The target was Polyketide cyclase / dehydrase and lipid transport, from Actinomycetes.

Target sequence: MRILDTTITIGAPPEAIWAVLTDFARYEEWNPFIRRGEGEAVNGSTLTLDIEPPGELRRTHRPVVLAAEPGRRLVWLGRIPVLLAGRHEFVLEPDGAGTRLRQREEMRGLLVPFLRRVLDHTEDGFVAMNHALKRRVEG

Starting binder sequence: QPQSSELVDLMADVIDAMREEMEEPKKKGDAAALKKLKKRAEDIKAQAKAELAAMKEEGEDDFAEELEELLEQMKDILSELEELIKKSQ

Here is the predicted structure of the unmutated complex.
Amino acid sequence: MRILDTTITIGAPPEAIWAVLTDFARYEEWNPFIRRGEGEAVNGSTLTLDIEPPGELRRTHRPVVLAAEPGRRLVWLGRIPVLLAGRHEFVLEPDGAGTRLRQREEMRGLLVPFLRRVLDHTEDGFVAMNHALKRRVEG
Amino acid sequence: QPQSSELVDLMADVIDAMREEMEEPKKKGDAAALKKLKKRAEDIKAQAKAELAAMKEEGEDDFAEELEELLEQMKDILSELEELIKKSQ
Repeated sequence: MRILDTTITIGAPPEAIWAVLTDFARYEEWNPFIRRGEGEAVNGSTLTLDIEPPGELRRTHRPVVLAAEPGRRLVWLGRIPVLLAGRHEFVLEPDGAGTRLRQREEMRGLLVPFLRRVLDHTEDGFVAMNHALKRRVEG
Repeated sequence: QPQSSELVDLMADVIDAMREEMEEPKKKGDAAALKKLKKRAEDIKAQAKAELAAMKEEGEDDFAEELEELLEQMKDILSELEELIKKSQ
């Protein structure tokens, strides 16, 4: 099992961050990691996400939304049975006059021990996305 | 179909990583590390063959052909691991 876990403080209320985070159709305007998106933040819906970790190929993923709690929590799950499952989570918590964003993913499956480089670059992608989201919301 | 494309690309990365992971145990004659890698490669190959069968059933011939080529590379890795284990014991 591998865990990717990043945080950032954004100078905006959770509702403003949520609006940008869940507008998947506009990801291509700002998101250096999830380069294009489609779908809705609704439990059970399938998203289409073009994900490009730094130094890796851009790949289309179709995860299923597990939780969409406005201004608070967004979770999706992508999997190839037995081989790979990634549970991706965004948590927004008030932090003074701003908001703390946690972007976390838990990776499981037979392939994980052999994906170290890809997963390290994916974590770099989380960091890049966090900063871009901060800029988009604060700007 | 997006799952099929993703699996093909991931398998290529995994094969490269396995070849890298073999280098140190090969140099040191570390049979235990080679056996561990062999078991992991066997388990992955078995599951990838199940995915190959599903691709063929769904008519995803291009991805199935790509995965077949990668599974041949897995077969070669397993054969090499088996020989290295014998030499290390």

All structures and binding outcomes here were predicted by computer, not measured.

## Trial 1: Asp13Tyr and Gln47Asp

With Asp13Tyr and Gln47Asp, predicted affinity was lower, and the starting design remained the incumbent. In binder helix 1, Asp13 had formed a salt bridge with target Arg117. Tyrosine instead lay against target Leu115, Arg117 and Val118 and hydrogen-bonded to the Val118 backbone, while binder Val14 lost target Leu115. In helix 2, Asp47 still touched target Val82 and Leu83. Placing a charge beside these nonpolar residues may have been costly, but neither mutation was tested alone.

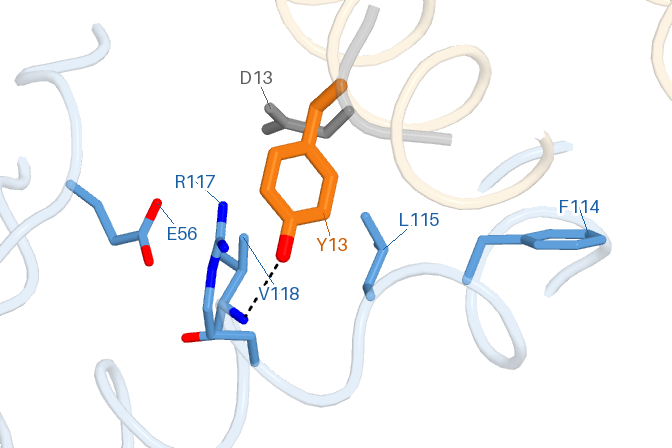
Asp13Tyr is shown with the old side chain in gray, the new one in orange and target residues, including Leu115, Arg117 and Val118, in blue. Throughout, dashed lines are the polar contacts of just the one model drawn; the discussion ignores those that don't recur across predictions.

## Trial 2: Pro2Asp and Glu21Met

Pro2Asp and Glu21Met were predicted to be harmless, but offered no gain and were not kept. In the binder's N-terminal loop, Asp2 replaced proline's contact with target Arg62 with a salt bridge and reached target Thr60. Met21 in helix 1 rested on target Phe114, which glutamate had only grazed. These apparently favorable contacts did not explain the unchanged result.

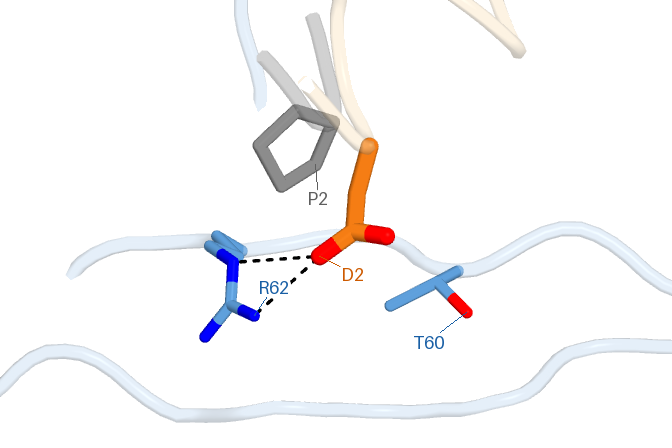
Pro2Asp is shown beside target Thr60 and Arg62.

## Trial 3: Ser5Arg and Gln47Ala

Ser5Arg with Gln47Ala left predicted affinity about the same, so the incumbent stood. Binder Ser5 had only brushed target Arg59, and arginine found no stable partner. Binder Ala47 retained target Val82 and Leu83, suggesting that the glutamine amide was dispensable.

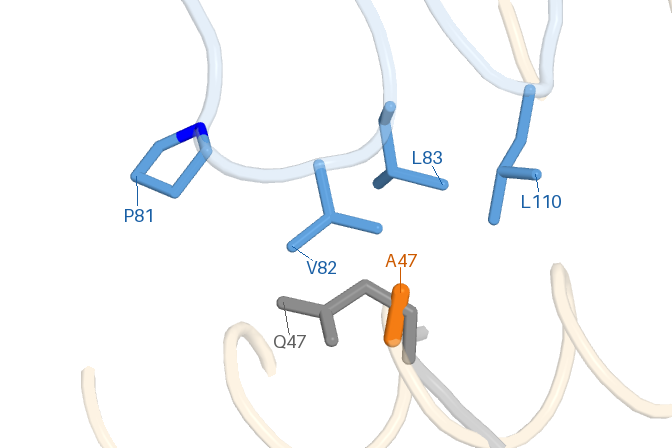
Gln47Ala is shown with target Pro81, Val82, Leu83 and Leu110.

## Trial 4: Pro2Ala and Asp9Glu

The pair Pro2Ala and Asp9Glu was predicted to be neutral and was not adopted. Binder Ala2 touched target Thr60 as well as Arg62. In helix 1, Glu9 preserved aspartate's charge and its salt bridge to target Arg59, consistent with a conservative exchange.

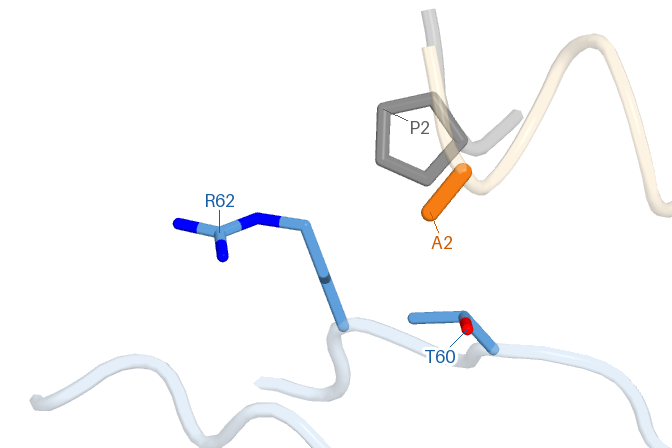
Pro2Ala is shown next to target Thr60 and Arg62.

## Trial 5: Ala17Lys and Ile44Phe

After Ala17Lys and Ile44Phe, predicted affinity was much lower, and both were discarded. Binder Ala17 had touched target Phe114, while Ile44 in helix 2 had sat against target Leu110, Leu111 and Phe114. The variant could not be placed reliably, so its contacts were unknown. A charged lysine or a bulky ring may have fitted this hydrophobic patch poorly.

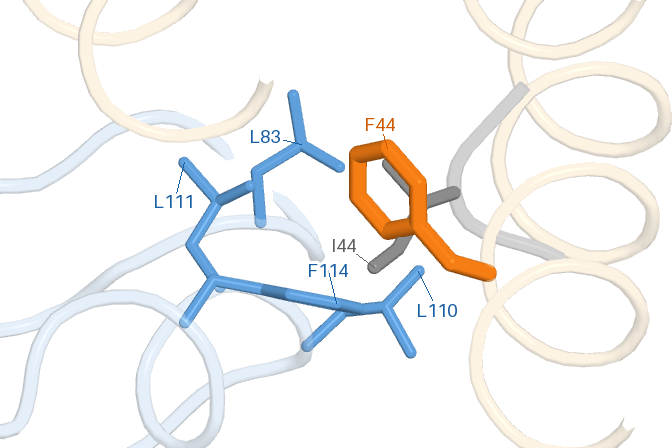
Ile44Phe is shown with target Leu83, Leu110, Leu111 and Phe114.

## Trial 6: Glu6Gln and Met18Ser

Glu6Gln and Met18Ser, both in helix 1, were together predicted to be very harmful and were dropped. Glu6 had hydrogen-bonded to target His61 and touched Ile80; glutamine kept only Ile80. The small, polar Ser18 scarcely reached target Phe114, against which methionine had rested. The helix thus lost contact at two separate sites, and either could have mattered.

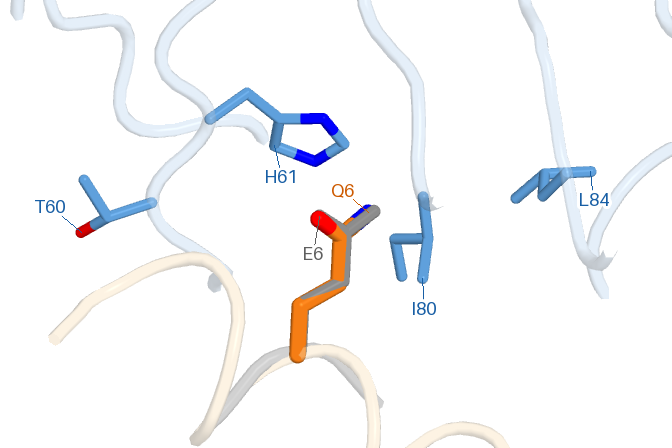
Glu6Gln is shown near target Thr60, His61, Ile80 and Leu84.

## Trial 7: Glu6Lys and Glu21Leu

Glu6Lys with Glu21Leu gave far lower predicted affinity, leaving the incumbent in place. No trustworthy arrangement of the complex emerged. Binder Glu21 had made only marginal contact with target Phe114, whereas Glu6 had engaged target His61. Lysine cannot accept a side-chain hydrogen bond as glutamate can, which offered a possible but unconfirmed explanation.

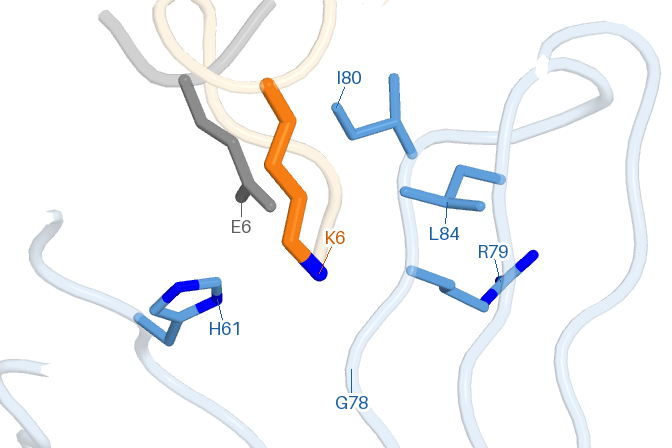
Glu6Lys, overlaid on the earlier design's pose, is shown with target His61, Arg79, Ile80 and Leu84.

## Trial 8: Leu37Lys and Gln47Ala

Combining Leu37Lys with Gln47Ala lowered predicted affinity, and the pair was rejected. Leu37 in helix 2 had leaned on target Phe114, but lysine made no lasting contact. Binder Ala47 again retained target Val82 and Leu83. Its tolerance in trial 3 hinted that the lost leucine contact mattered, although Leu37Lys was not tested alone.

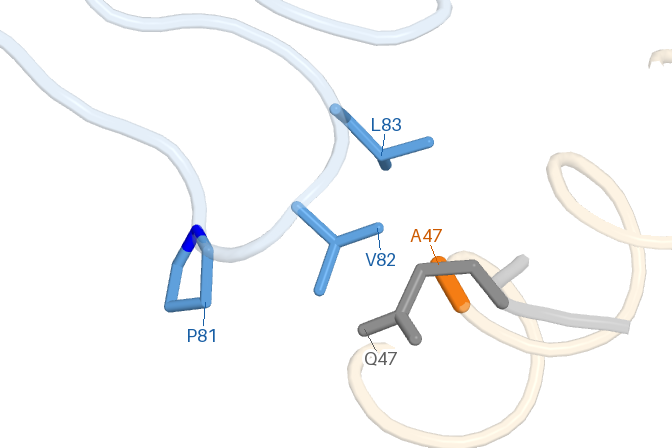
Gln47Ala is shown beside target Pro81, Val82 and Leu83.

## Trial 9: Leu37Tyr and Asp43Met

Leu37Tyr and Asp43Met in helix 2 were jointly predicted to be harmful, so the incumbent stayed. Tyrosine maintained the contact with target Phe114, and methionine settled against target Leu110, which aspartate had hardly reached. Elsewhere, binder Leu10 gained target Leu84, and binder Leu7 lost target Leu83. These mixed changes gave no clear explanation.

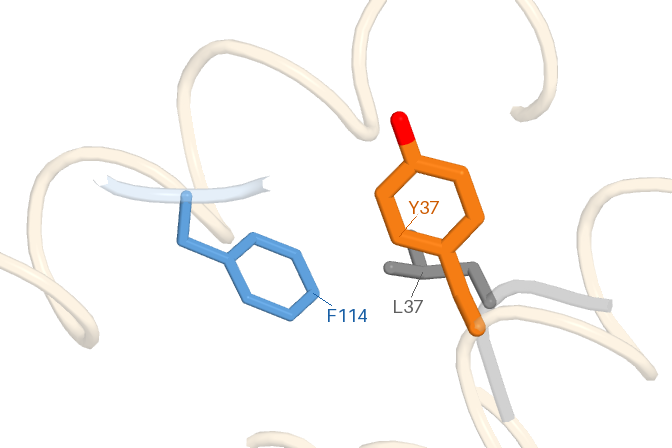
Leu37Tyr is shown with target Phe114.

## Trial 10: Gln3Asn and Asp9Ser

With Gln3Asn and Asp9Ser, predicted affinity was higher, and this variant became the incumbent. In the binder's loop, Gln3 had only skimmed target Arg79 and Ile80. The shorter asparagine hydrogen-bonded to the backbones of target Arg62 and Arg79 and lay against Ile80. Binder Ser9 exchanged a salt bridge with target Arg59 for a hydrogen bond, while binder Asp13 gained a salt bridge to that arginine. The new backbone bonds plausibly anchored the loop, but the two mutations' contributions could not be separated.

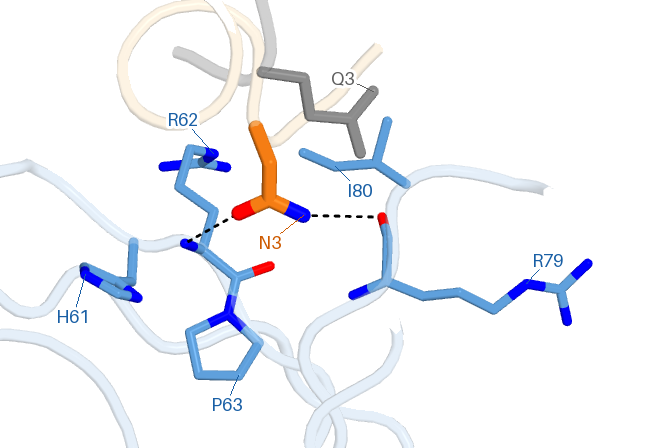
Gln3Asn is shown among target His61, Arg62, Pro63, Arg79 and Ile80.

## Trial 11: Asn3Ser and Leu7Gly

Asn3Ser plus Leu7Gly was predicted to be strongly harmful and was not retained. Serine lost asparagine's hydrogen bonds to the target backbone, and glycine removed the side chain that had covered target Ile80 and Leu83. The binder shifted, and its Glu6 parted from target His61. Losing neighboring anchors probably loosened this end of the interface, and glycine may also have destabilized helix 1.

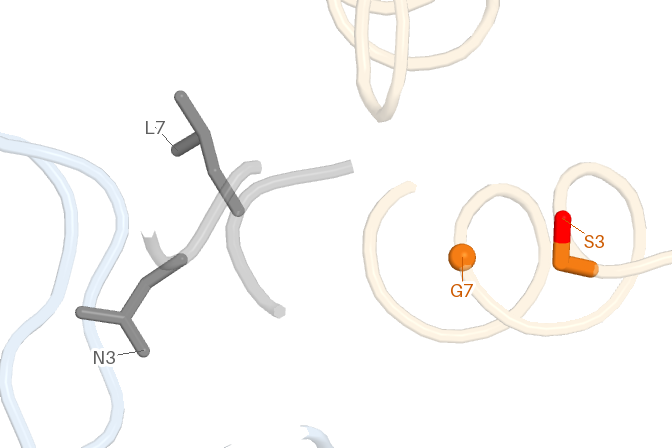
Asn3Ser and Leu7Gly are shown with the old binder overlaid on the new pose and no target residue near enough to draw.

## Trial 12: Ala17Arg and Arg40Ala

Ala17Arg and Arg40Ala made little difference to predicted affinity, and the incumbent was unchanged. Both binder positions touched target Phe114 before and after, although Arg17 came near the like charge of target Arg116. Position 17 therefore appeared able to hold a long, charged residue, at least when position 40 was small.

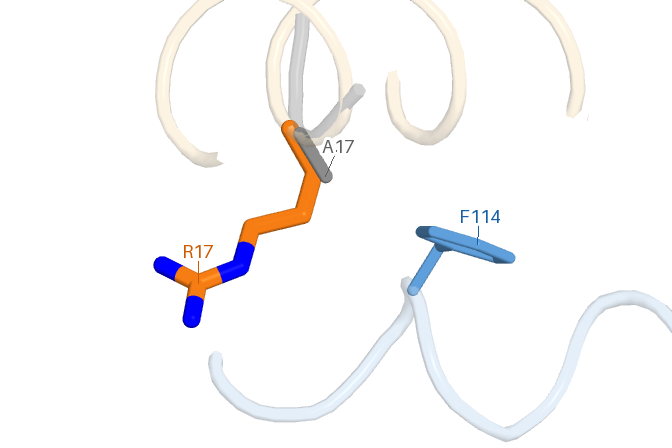
Ala17Arg is shown next to target Phe114.

## Trial 13: Asp43Met and Ile44Leu

When Asp43Met was paired with Ile44Leu, predicted affinity was much lower, and neither was kept. Binder Met43 again reached target Leu110, while Leu44 lost that residue but retained target Leu111 and Phe114. Leucine is about as hydrophobic as isoleucine but branches differently, so shape may have mattered. However, Asp43Met had also appeared in the unfavorable trial 9 and could have contributed.

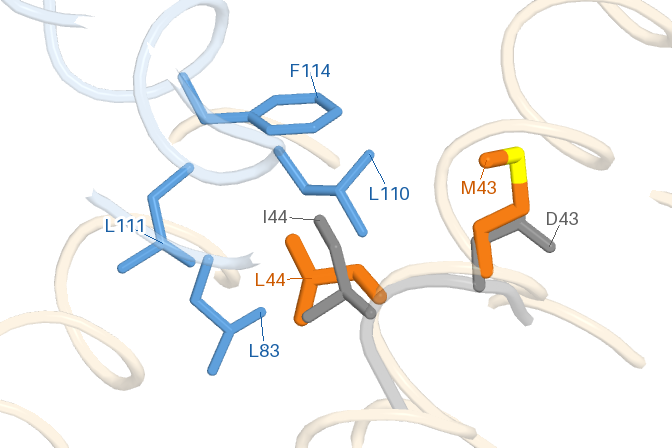
Ile44Leu and Asp43Met are shown with target Leu83, Leu110, Leu111 and Phe114.

## Trial 14: Leu7Phe and Ala17Met

Leu7Phe and Ala17Met sharply lowered predicted affinity and were set aside. Binder Phe7 held target Leu83 but lost Ile80, while Met17 extended beyond target Phe114 to Leu115 and Val118. The binder moved, breaking the hydrogen bonds from its Asn3 to the target backbone and from its Glu6 to target His61. The added bulk may have displaced helix 1, costing more than the new contacts returned.

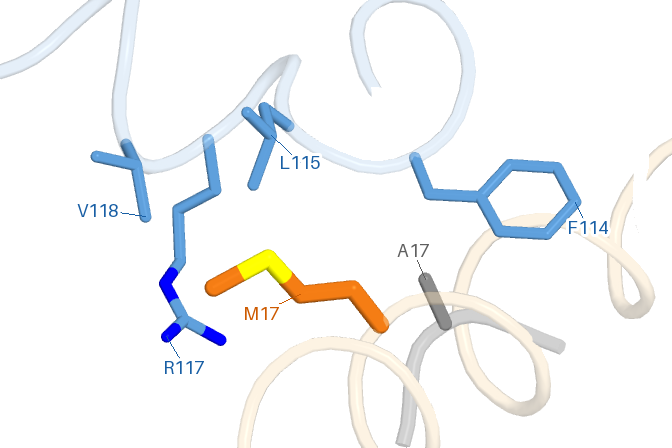
Ala17Met is shown near target Phe114, Leu115, Arg117 and Val118.

## Trial 15: Glu6Leu and Asp13Pro

Together, Glu6Leu and Asp13Pro were predicted to be helpful, and both entered the incumbent. Binder Leu6 gave up the hydrogen bond to target His61 but nestled against Arg59, His61 and Ile80, suggesting that nonpolar contact could replace that bond. Binder Pro13 kept target Val118, losing both the salt bridges to target Arg59 and Arg117 and the likely repulsion from target Glu56. Binder Ser9 added a backbone hydrogen bond with Arg59. Removing two carboxylates may have made this helix face easier to bury, though neither mutation was isolated.

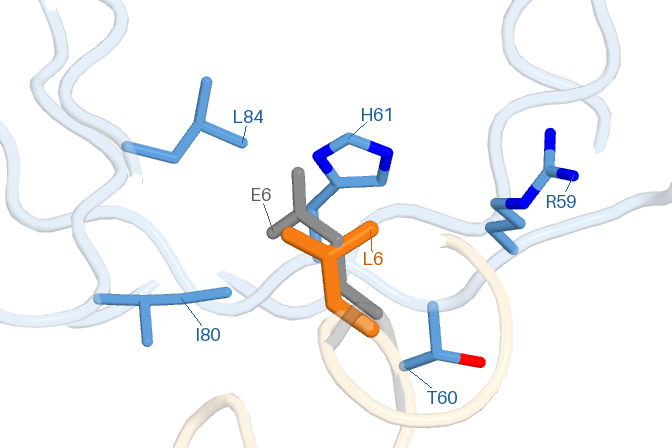
Glu6Leu is shown among target Arg59, Thr60, His61, Ile80 and Leu84.

## Trial 16: Leu6Ile and Ile44Met

With Leu6Ile and Ile44Met, predicted affinity was far lower, and the incumbent held. Binder Ile6 still touched target Arg59, His61 and Ile80, and Met44 still touched target Leu83, Leu110, Leu111 and Phe114. Only a packing contact between binder Asn3 and target Arg62 disappeared, so the contacts did not account for so large a drop. Altered branching at either site may have worsened the fit.

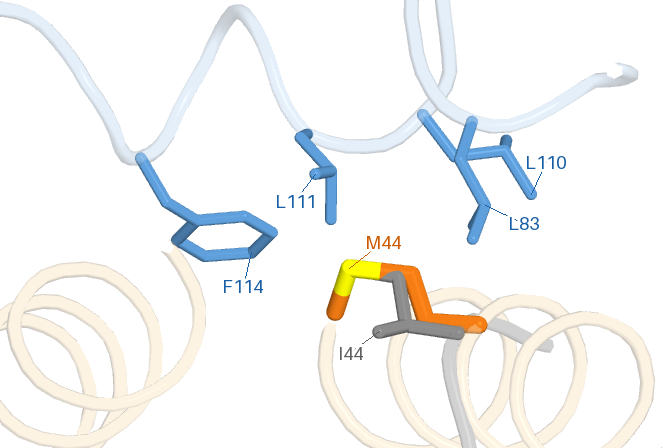
Ile44Met is shown with target Leu83, Leu110, Leu111 and Phe114.

## Final design and target preferences

The best design came from trial 15 and carried Gln3Asn, Glu6Leu, Asp9Ser and Asp13Pro. Its predicted affinity was much higher than that of the starting design, and its interface was modelled with confidence.

Final binder sequence: QPNSSLLVSLMAPVIDAMREEMEEPKKKGDAAALKKLKKRAEDIKAQAKAELAAMKEEGEDDFAEELEELLEQMKDILSELEELIKKSQ

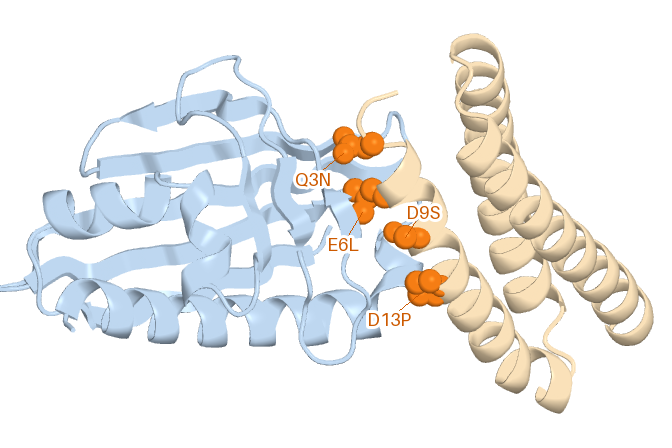
The final complex is shown with the target in pale blue, the binder in pale orange and the side chains that differ from the start as orange spheres.

The predictions favored a largely hydrophobic binder face with a few well-placed hydrogen bonds. Along the target's strands, they favored a short amide at binder position 3 to bond with the backbones of target Arg62 and Arg79, together with a small polar residue at 9 facing target Arg59. Leucines at 6 and 7 covered target His61, Ile80 and Leu83, and an uncharged proline at 13, tested only with Leu6, met target Val118.

Binder Leu10, Val14, Met18, Leu37 and Ile44 supplied nonpolar contacts to the patch around target Leu111, Phe114 and Leu115, although positions 10 and 14 were never varied. Positions 2, 5, 17, 21, 40 and 47 each tolerated at least one substitution.

The predictions disfavored every pair that replaced binder Ile44, even with another hydrophobic residue. They also disfavored pairs containing glycine or phenylalanine at 7, glutamine, lysine or isoleucine at 6, tyrosine at 13, serine at 18, lysine or tyrosine at 37, or methionine at 43. Because mutations always came in pairs, these preferences remained inferences. Overall, predicted affinity appeared to depend more on side-chain shape and an anchored N-terminal loop than on simply adding contacts.